# Designing a nanobody against the ffsA carrier domain

The target is the carrier domain of the polyketide synthase-nonribosomal peptide synthetase ffsA from Aspergillus flavipes.

Target sequence: RDSTEKLKDIWTQVLGQGMTSLHHIDAQSDFFHVGGSSLALVEVQAKIKTIFQVEVSLVQLFENPTLGAMARMVDPTA

Starting nanobody, numbered sequentially rather than by an antibody scheme: DVQLVESGGGLVQAGGSLRLSCAASGFIDKNDFLYWGRQAPGKGREWVSFIELEEGYTAYASSVKGRFTISRDNAKNTLYLQMNNLKPEDTALYYCAKLSVIGGRRSSSWGQGTQVTVSS

The two are predicted to dock like this:
């Protein structure tokens, strides 16, 4: 519903529910710290384009990989 | 650490082609990805293409898809960008980067860039 919850669903789809401690994910969680990889980040980028209809560069995602930072990138109505 | 040196830039007429090279010195892990970006004068940085090294996945910005091709020569530790059907809008400083994650920690290495100028 809100951008953060949709993005958390994307992380879960890409990483798998059992791969990391996903039940502890909040706005400060870092995609790479919770088990993300370079290939997984590419999948996140693709799902962001599909779900939010926003093109976010892979470099932006890599440099700002927290859930909160990504949510701010994808919320065009803020 | 890895050092990245771009070459192959220059002046070319619209519709022409160039091939950029990025020579890497040092180790590149299968979990790294290699990437070309560009920056036109007075504009923000724009990603162009990347290659993920474990499975070889490639992707392109929509503005260059079908015209540019990223490739890698593992034996030479070199990344290439073949640019065809160049347009004046492609004029920019082109740079390569290695983006790595080791144990959850991010790192990046950047080249100095090579200038591409496309005249009409």
């Amino acid at each position: 519903r809100d951008s953060t919850e949709k993005l958390k669903d994307i992380w879960t789809q890409v990483l798998g529910q059992g791969m990391t401690s996903l039940h502890h994910i909040d706005a400060q969680s870092d995609f790479f710290h919770v088990g993300g990889s370079s290939l997984a980040l590419v999948e996140v980028q693709a799902k962001i384009k599909t779900i939010f209809q926003v093109e976010v560069s892979l470099v932006q995602l890599f440099e700002n990989p927290t859930l909160g930072a990504m949510a701010r990138m994808v919320d065009p109505t803020a | 650490d890895v050092q990245l040196v771009e070459s192959g830039g220059g002046l070319v007429q619209a519709g022409g082609s160039l091939r950029l090279s990025c020579a890497a010195s040092g180790f590149i892990d299968k979990n790294d990805f290699l990437y070309w970006g560009r920056q036109a004068p007075g504009k923000g940085r724009e990603w162009v293409s990347f290659i993920e090294l474990e499975e070889g996945y490639t992707a392109y910005a929509s503005s260059v898809k079908g015209r540019f091709t990223i490739s890698r020569d593992n034996a030479k530790n070199t990344l290439y960008l073949q640019m065809n059907n160049l347009k004046p809008e492609d004029t920019a400083l082109y740079y390569c980067a290695k983006l790595s994650v080791i144990g959850g920690r991010r790192s990046s290495s950047w080249g100095q860039g090579t200038q591409v100028t496309v005249s009409s």

All structures and outcomes here are computed predictions, and none has been tested in the laboratory.

## Phe33Tyr and Ser100Phe

What happens when the binder gains a hydroxyl in CDR1 through Phe33Tyr and a ring in CDR3 through Ser100Phe? Predicted affinity is lower than for the starting design, which remains the reference, the best design so far. There, Phe33 rests against target Ser38, Leu58 and Phe62, while Ser100 only grazes target Phe62. The variant has no reliable modelled placement, so its contacts cannot be read, and neither substitution can be blamed alone.

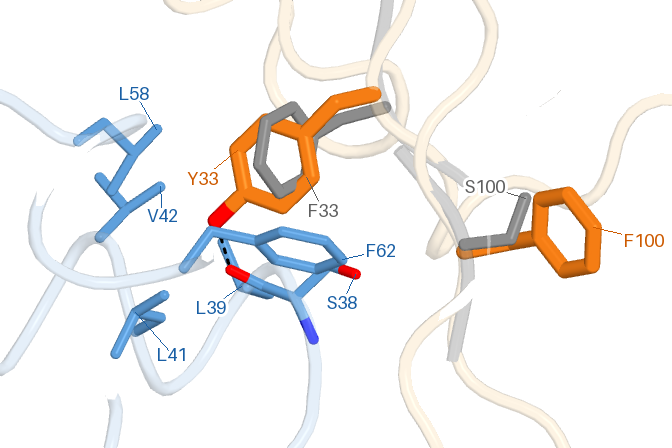
Phe33Tyr and Ser100Phe near target Ser38, Leu58 and Phe62, with old side chains in gray, new ones in orange and target residues in blue. Here and below, any dashes link polar atoms that lie close in one sampled model; the text goes by what most predictions agree on, which may be fewer bonds.

## Arg106Met

How does Arg106Met in CDR3 fare? It is predicted to be harmful and is dropped. The binder's Arg106 lies against target Phe32, Phe62 and Pro65 and hydrogen bonds to the backbone of target Phe62 and Glu63. Methionine is also long and flexible, but it cannot donate those bonds, which may be why the variant cannot be placed with confidence.

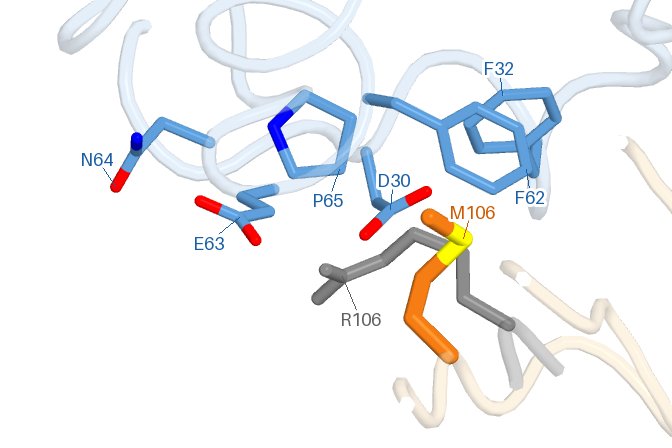
Arg106Met beside target Phe32, Phe62, Glu63 and Pro65.

## Leu99Phe and Arg105His

What do Leu99Phe and Arg105His, both in CDR3, do together? Predicted affinity is about the same, and the reference stands. Leu99 contacts target Phe62, and the larger phenylalanine reaches target Val59 as well. Neither arginine nor histidine at binder position 105 makes a lasting contact. The wider nonpolar contact brings no evident gain in this pairing.

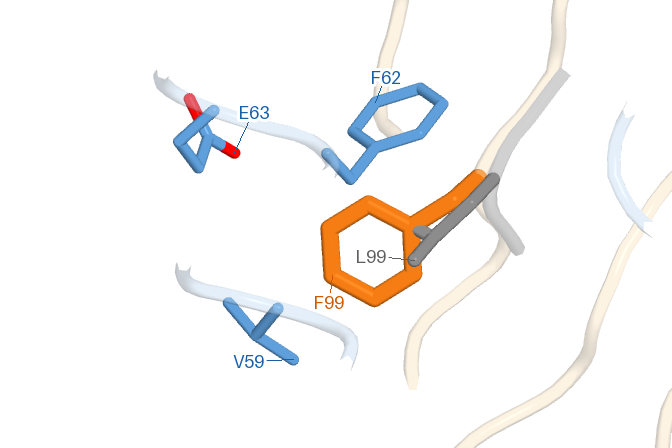
Leu99Phe beside target Val59, Phe62 and Glu63.

## Arg106Asn

What if the binder takes a neutral polar side chain through Arg106Asn? The variant is predicted to bind more weakly, so arginine stays. No dependable complex emerges. Asparagine can donate hydrogen bonds, but it is probably too short to lie along target Phe32 and Pro65 while reaching the backbone of target Phe62 and Glu63, as arginine does.

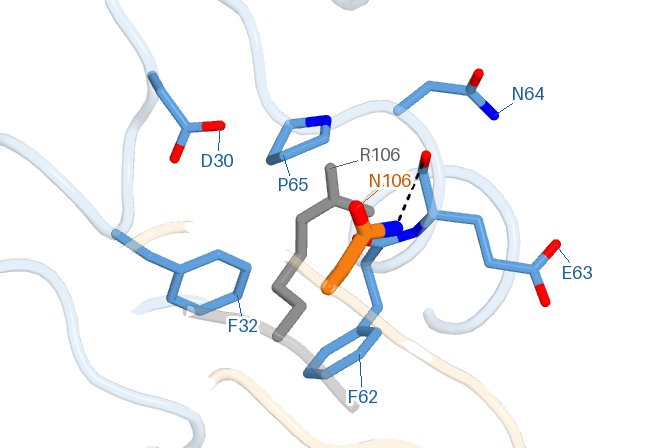
Arg106Asn with target Phe32, Phe62, Glu63 and Pro65.

## Glu52Phe and Glu54Leu

How does CDR2 respond when Glu52Phe and Glu54Leu replace two acids with nonpolar side chains? Predicted affinity increases, and this variant becomes the reference. Glu52 packed only against target Leu39, whereas Phe52 covers Ser38, Leu39 and Val42 on a target helix. A ring plausibly suits this largely nonpolar patch better than a carboxylate, which is costly to remove from water.

Binder position 54 has no persistent contact before or after, though this pair alone cannot divide the credit. Elsewhere, the binder's Arg106 gains a salt bridge to target Asp30, and its Tyr57 loses contact with target Val42.

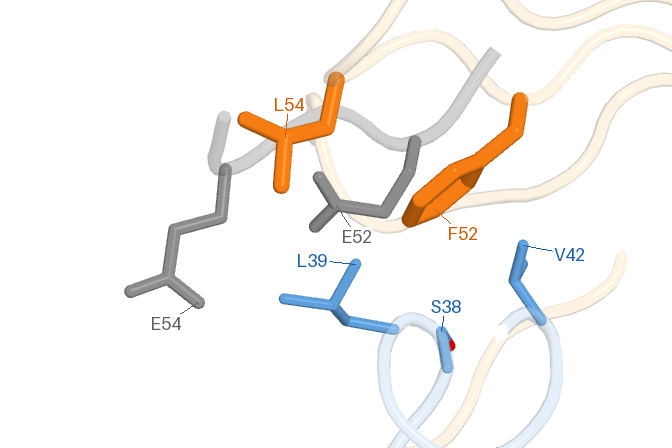
Glu52Phe and Glu54Leu near target Ser38, Leu39 and Val42.

## Ser100Phe

What does Ser100Phe do by itself in the new reference? It is predicted to be harmless, with no clear benefit, and is not kept. Phenylalanine, like serine, only brushes target Phe62, so the added bulk appears to find little surface to cover. The binder's Tyr57 also picks up a contact with target Gln45.

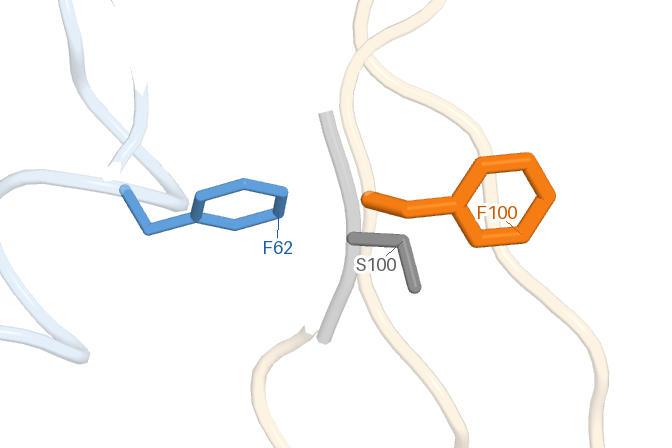
Ser100Phe next to target Phe62.

## Tyr35Leu

What follows from Tyr35Leu, which puts a smaller, aliphatic side chain in CDR1? The variant is predicted to bind more tightly and takes over as the reference. Tyr35 had only glancing contact with target Val59 and Glu63, and Leu35 just skims Val59. The salt bridge between binder Arg106 and target Asp30 disappears. These contacts do not explain the gain.

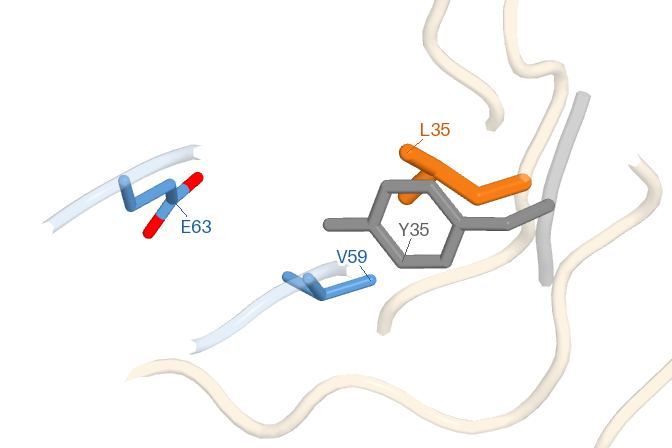
Tyr35Leu near target Val59 and Glu63.

## Phe52Lys

How does a positive charge in CDR2, from Phe52Lys, affect the design? Predicted affinity is much lower, and Phe52 is retained. The ring that covered target Ser38, Leu39 and Val42 is gone, and the binder's position on the target becomes uncertain. Lysine probably fits poorly because it brings a charged tip and a flexible chain to a mostly hydrophobic surface.

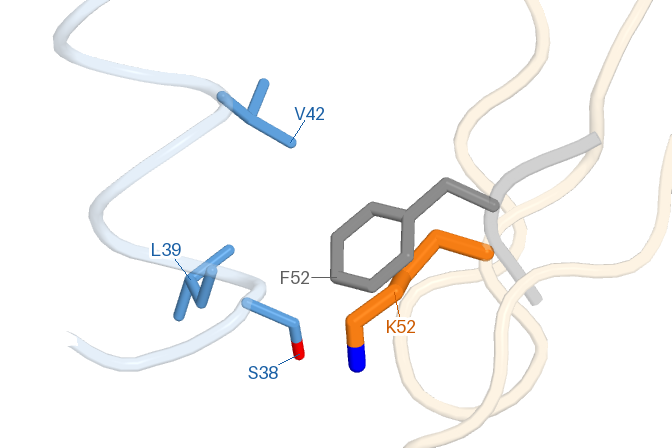
Phe52Lys beside target Ser38, Leu39 and Val42.

## Phe33Ile and Arg106Ser

What comes of combining Phe33Ile in CDR1 with Arg106Ser in CDR3? Predicted affinity decreases sharply, and both are discarded. In the reference, Phe33 meets target Ser38, Val42 and Phe62, while Arg106 bonds to the target backbone at Phe62 and Glu63. Isoleucine lacks the flat ring, and serine lacks arginine's reach. Either loss could matter, and the variant gives no trustworthy structure to inspect.

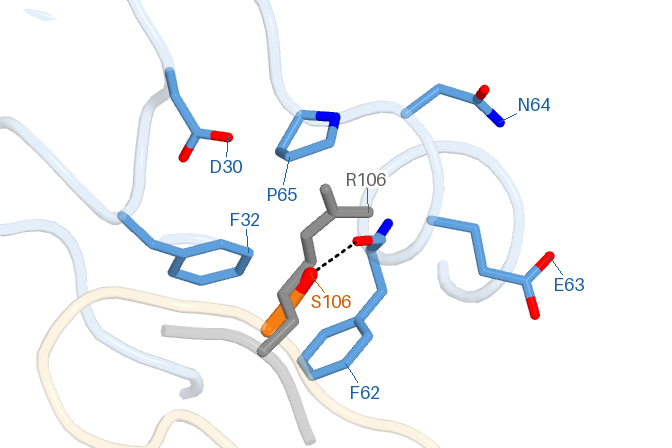
Arg106Ser with target Phe32, Phe62, Glu63 and Pro65.

## Phe52Gln

What about an uncharged amide in CDR2, through Phe52Gln? This variant is predicted to bind far more weakly, leaving the reference in place. Gln52 hydrogen bonds to target Ser38 but gives up the ring's packing against target Leu39 and Val42. The binder's Leu54, which contacts target Leu39 in the current reference, loses that contact, while its Tyr57 gains one with target Val42. The new hydrogen bond seems a poor trade for the nonpolar cover.

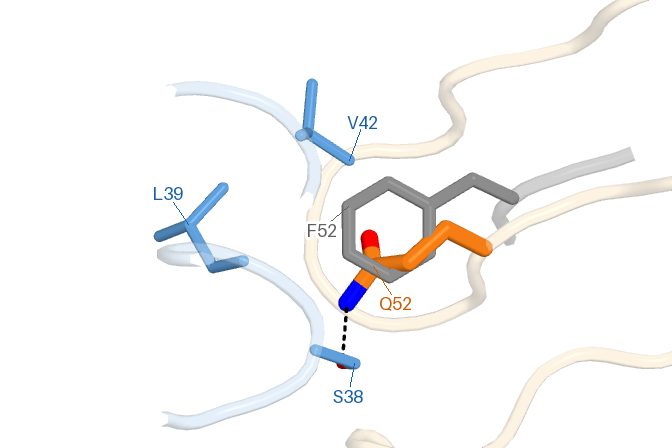
Phe52Gln near target Ser38, Leu39 and Val42.

## Phe52Glu

What happens when Phe52Glu restores the binder's original residue? Predicted affinity decreases, so the reversal is not kept. Glu52 holds on to target Leu39 but not Ser38 or Val42. Binder Phe50 and Tyr57 now meet target Val42, while binder Trp47 and Tyr57 part from target Val59 and Leu58, respectively.

Because the binder still carries Leu54, this variant isolates a benefit of Phe52 itself. The contacts do not settle why glutamate costs less than glutamine.

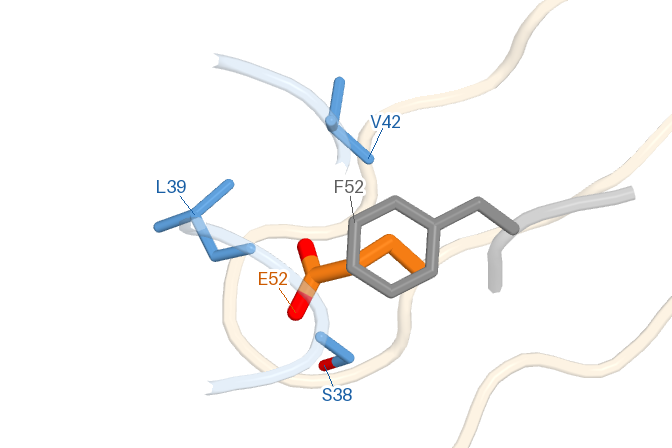
Phe52Glu with target Ser38, Leu39 and Val42.

## Tyr57Gly

What is the effect of removing a CDR2 side chain with Tyr57Gly? The substitution is predicted to be very harmful and is rejected. Tyr57 hydrogen bonds to target Gln45 and leans on target Leu58, whereas glycine keeps no stable contact and may also loosen the loop. The salt bridge from binder Arg106 to target Asp30 returns without making up the loss.

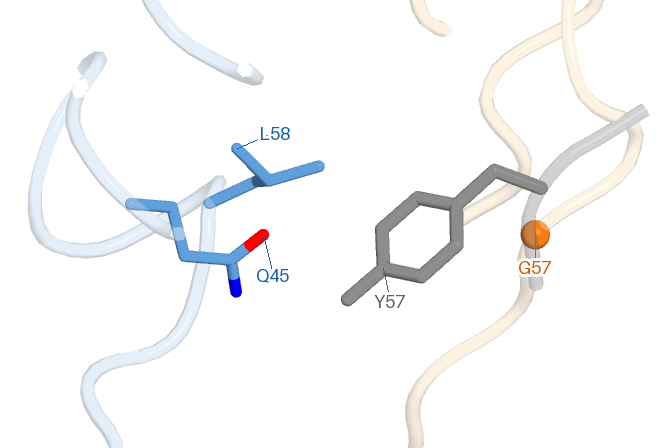
Tyr57Gly beside target Gln45 and Leu58.

## Tyr57Trp

How does a larger ring fare at the same site, with Tyr57Trp? Predicted affinity is lower, and tyrosine stays. Trp57 settles against target Leu39 and Val42 instead of Gln45 and Leu58, and binder Leu54 loses its contact with target Leu39. Aromatic bulk alone seems insufficient, and tyrosine's shape and hydroxyl probably match this spot more closely.

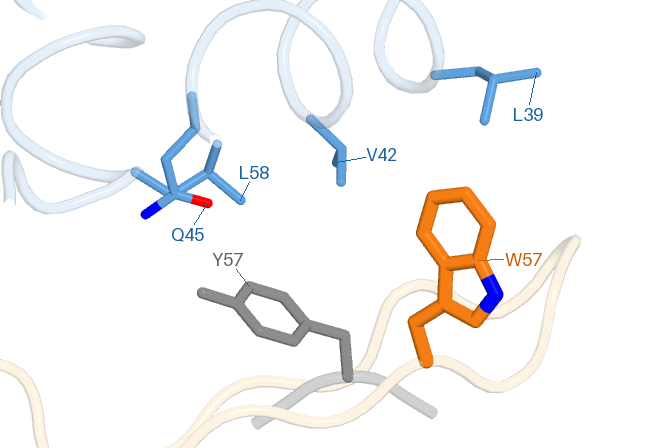
Tyr57Trp among target Leu39, Val42, Gln45 and Leu58.

## Phe33Leu

What does Phe33Leu do, keeping this CDR1 position hydrophobic without a ring? The variant is predicted to bind more weakly and is set aside. Leu33 still touches target Ser38 and Val42 but exchanges target Phe62 for Leu58. The binder also loses the backbone hydrogen bond from its Asn31 to target Ser38, along with the contacts of its Trp47 with target Val59 and its Leu54 with target Leu39.

New hydrogen bonds from binder Ser62 to target Glu55, and packing of binder Phe50 against target Val42, do not compensate. A ring at position 33 may help seat the whole binder by reaching target Phe62.

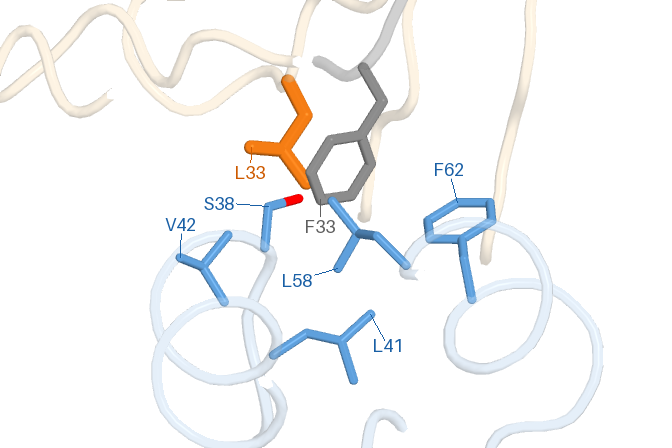
Phe33Leu among target Ser38, Val42, Leu58 and Phe62.

## Arg106Glu and Ser107Gln

What results when Arg106Glu reverses a CDR3 charge and Ser107Gln lengthens its neighbor? Predicted affinity is far lower, and neither is carried forward. No convincing bound arrangement is found. Ser107 had only a marginal contact with target Phe62, so suspicion falls on position 106, although the pair does not prove it. Glutamate cannot donate arginine's hydrogen bonds and may be repelled by target Asp30 and Glu63.

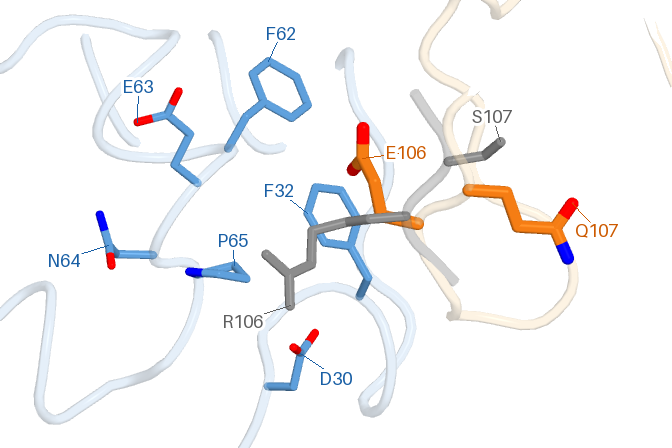
Arg106Glu and Ser107Gln near target Asp30, Phe32, Phe62 and Glu63.

## Glu55Ile

How does Glu55Ile, a swap from acidic to branched and nonpolar in CDR2, turn out? It is predicted to be helpful and joins the reference. The binder's Glu55 only skirted target Leu39 and Val42, while Ile55 packs against Leu39. As at binder position 52, a hydrophobic side chain seems to suit this face of the target helix better than a charged one.

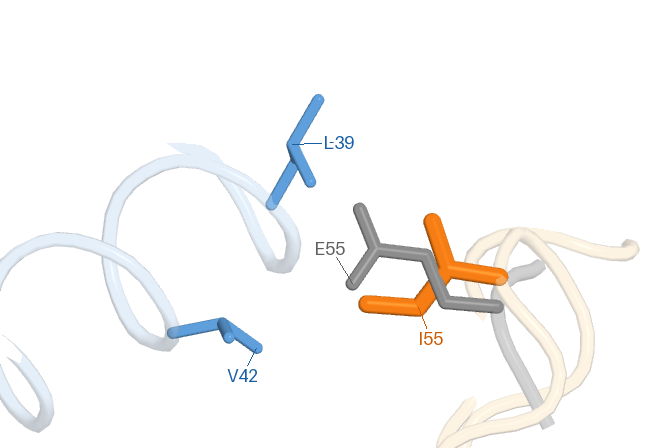
Glu55Ile beside target Leu39 and Val42.

## Phe33Tyr

What does Phe33Tyr do alone in the current reference? Predicted affinity is higher, and the substitution is kept. Tyr33 preserves the ring's contacts with target Ser38, Leu41 and Phe62, gives up target Leu58, and adds a hydrogen bond to the backbone of Ser38. Binder Ile55 now also reaches target Val42. The gain plausibly comes from adding a polar anchor while keeping the ring.

Paired with Ser100Phe in the starting design, this same substitution gave lower predicted affinity. Either that partner or the different surrounding residues could account for the contrast.

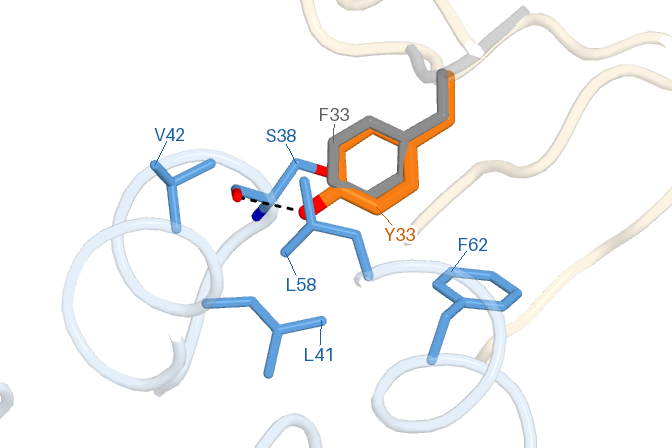
Phe33Tyr among target Ser38, Leu41, Leu58 and Phe62.

## Phe50Ile and Phe52Gln

What happens when Phe50Ile and Phe52Gln replace two rings in CDR2? Predicted affinity decreases, and the reference is unchanged. Ile50 hardly reaches target Leu58 and Val59, where Phe50 rested, and Gln52 keeps only a faint contact with target Leu39. Binder Tyr33 shifts from target Leu41 to Leu58, binder Asn31 loses its bond to target Ser38, and binder Ile55 leaves target Val42. Phe52Gln was already unfavorable alone, so the effect of Phe50Ile remains unclear.

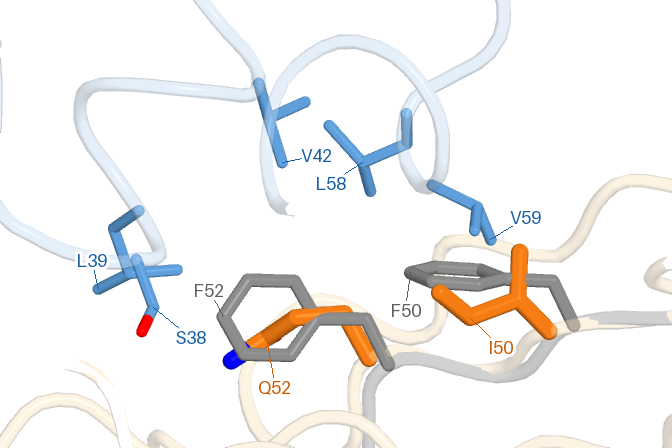
Phe50Ile and Phe52Gln near target Leu39, Val42, Leu58 and Val59.

## The resulting design

The best design carries Phe33Tyr, Tyr35Leu, Glu52Phe, Glu54Leu and Glu55Ile. It is predicted to bind much more tightly than the starting nanobody, and its interface is modelled with confidence.

Final sequence: DVQLVESGGGLVQAGGSLRLSCAASGFIDKNDYLLWGRQAPGKGREWVSFIFLLIGYTAYASSVKGRFTISRDNAKNTLYLQMNNLKPEDTALYYCAKLSVIGGRRSSSWGQGTQVTVSS

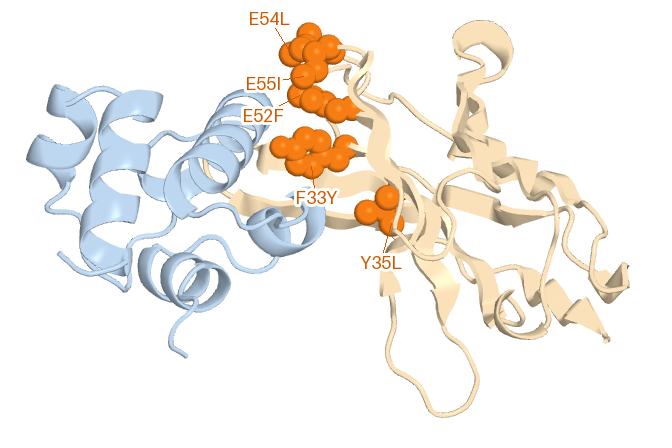
The whole final complex, with the target in pale blue, the binder in pale orange and the side chains that differ from the start as orange spheres.

## What this target wants from a binder

The predictions favor hydrophobic cover over target Leu39 and Val42, supplied by binder Phe52 and Ile55, with Leu54 alongside but never tested alone. They favor tyrosine at binder positions 33 and 57, where a ring packs and also hydrogen bonds, to the backbone of target Ser38 and to target Gln45, respectively. At binder position 106 they favor arginine, which lies against target Phe32, Phe62 and Pro65 and bonds to the nearby backbone. Its salt bridge to target Asp30 does not track the outcomes.

Binder Trp47 and Phe50 cover the target from Ser57 to Val59, and binder Leu99 and Val101 meet target Phe62, though their individual worth is not established. Leucine is favored over tyrosine at binder position 35 for no evident structural reason, and extra bulk at 99 or 100 shows no clear benefit.

In the binder, the predictions argue against polar or charged residues at 52, an aliphatic residue at 33, glycine or tryptophan at 57, and replacing Arg106. They favor hydrogen bonds that come with close packing over those gained at its expense.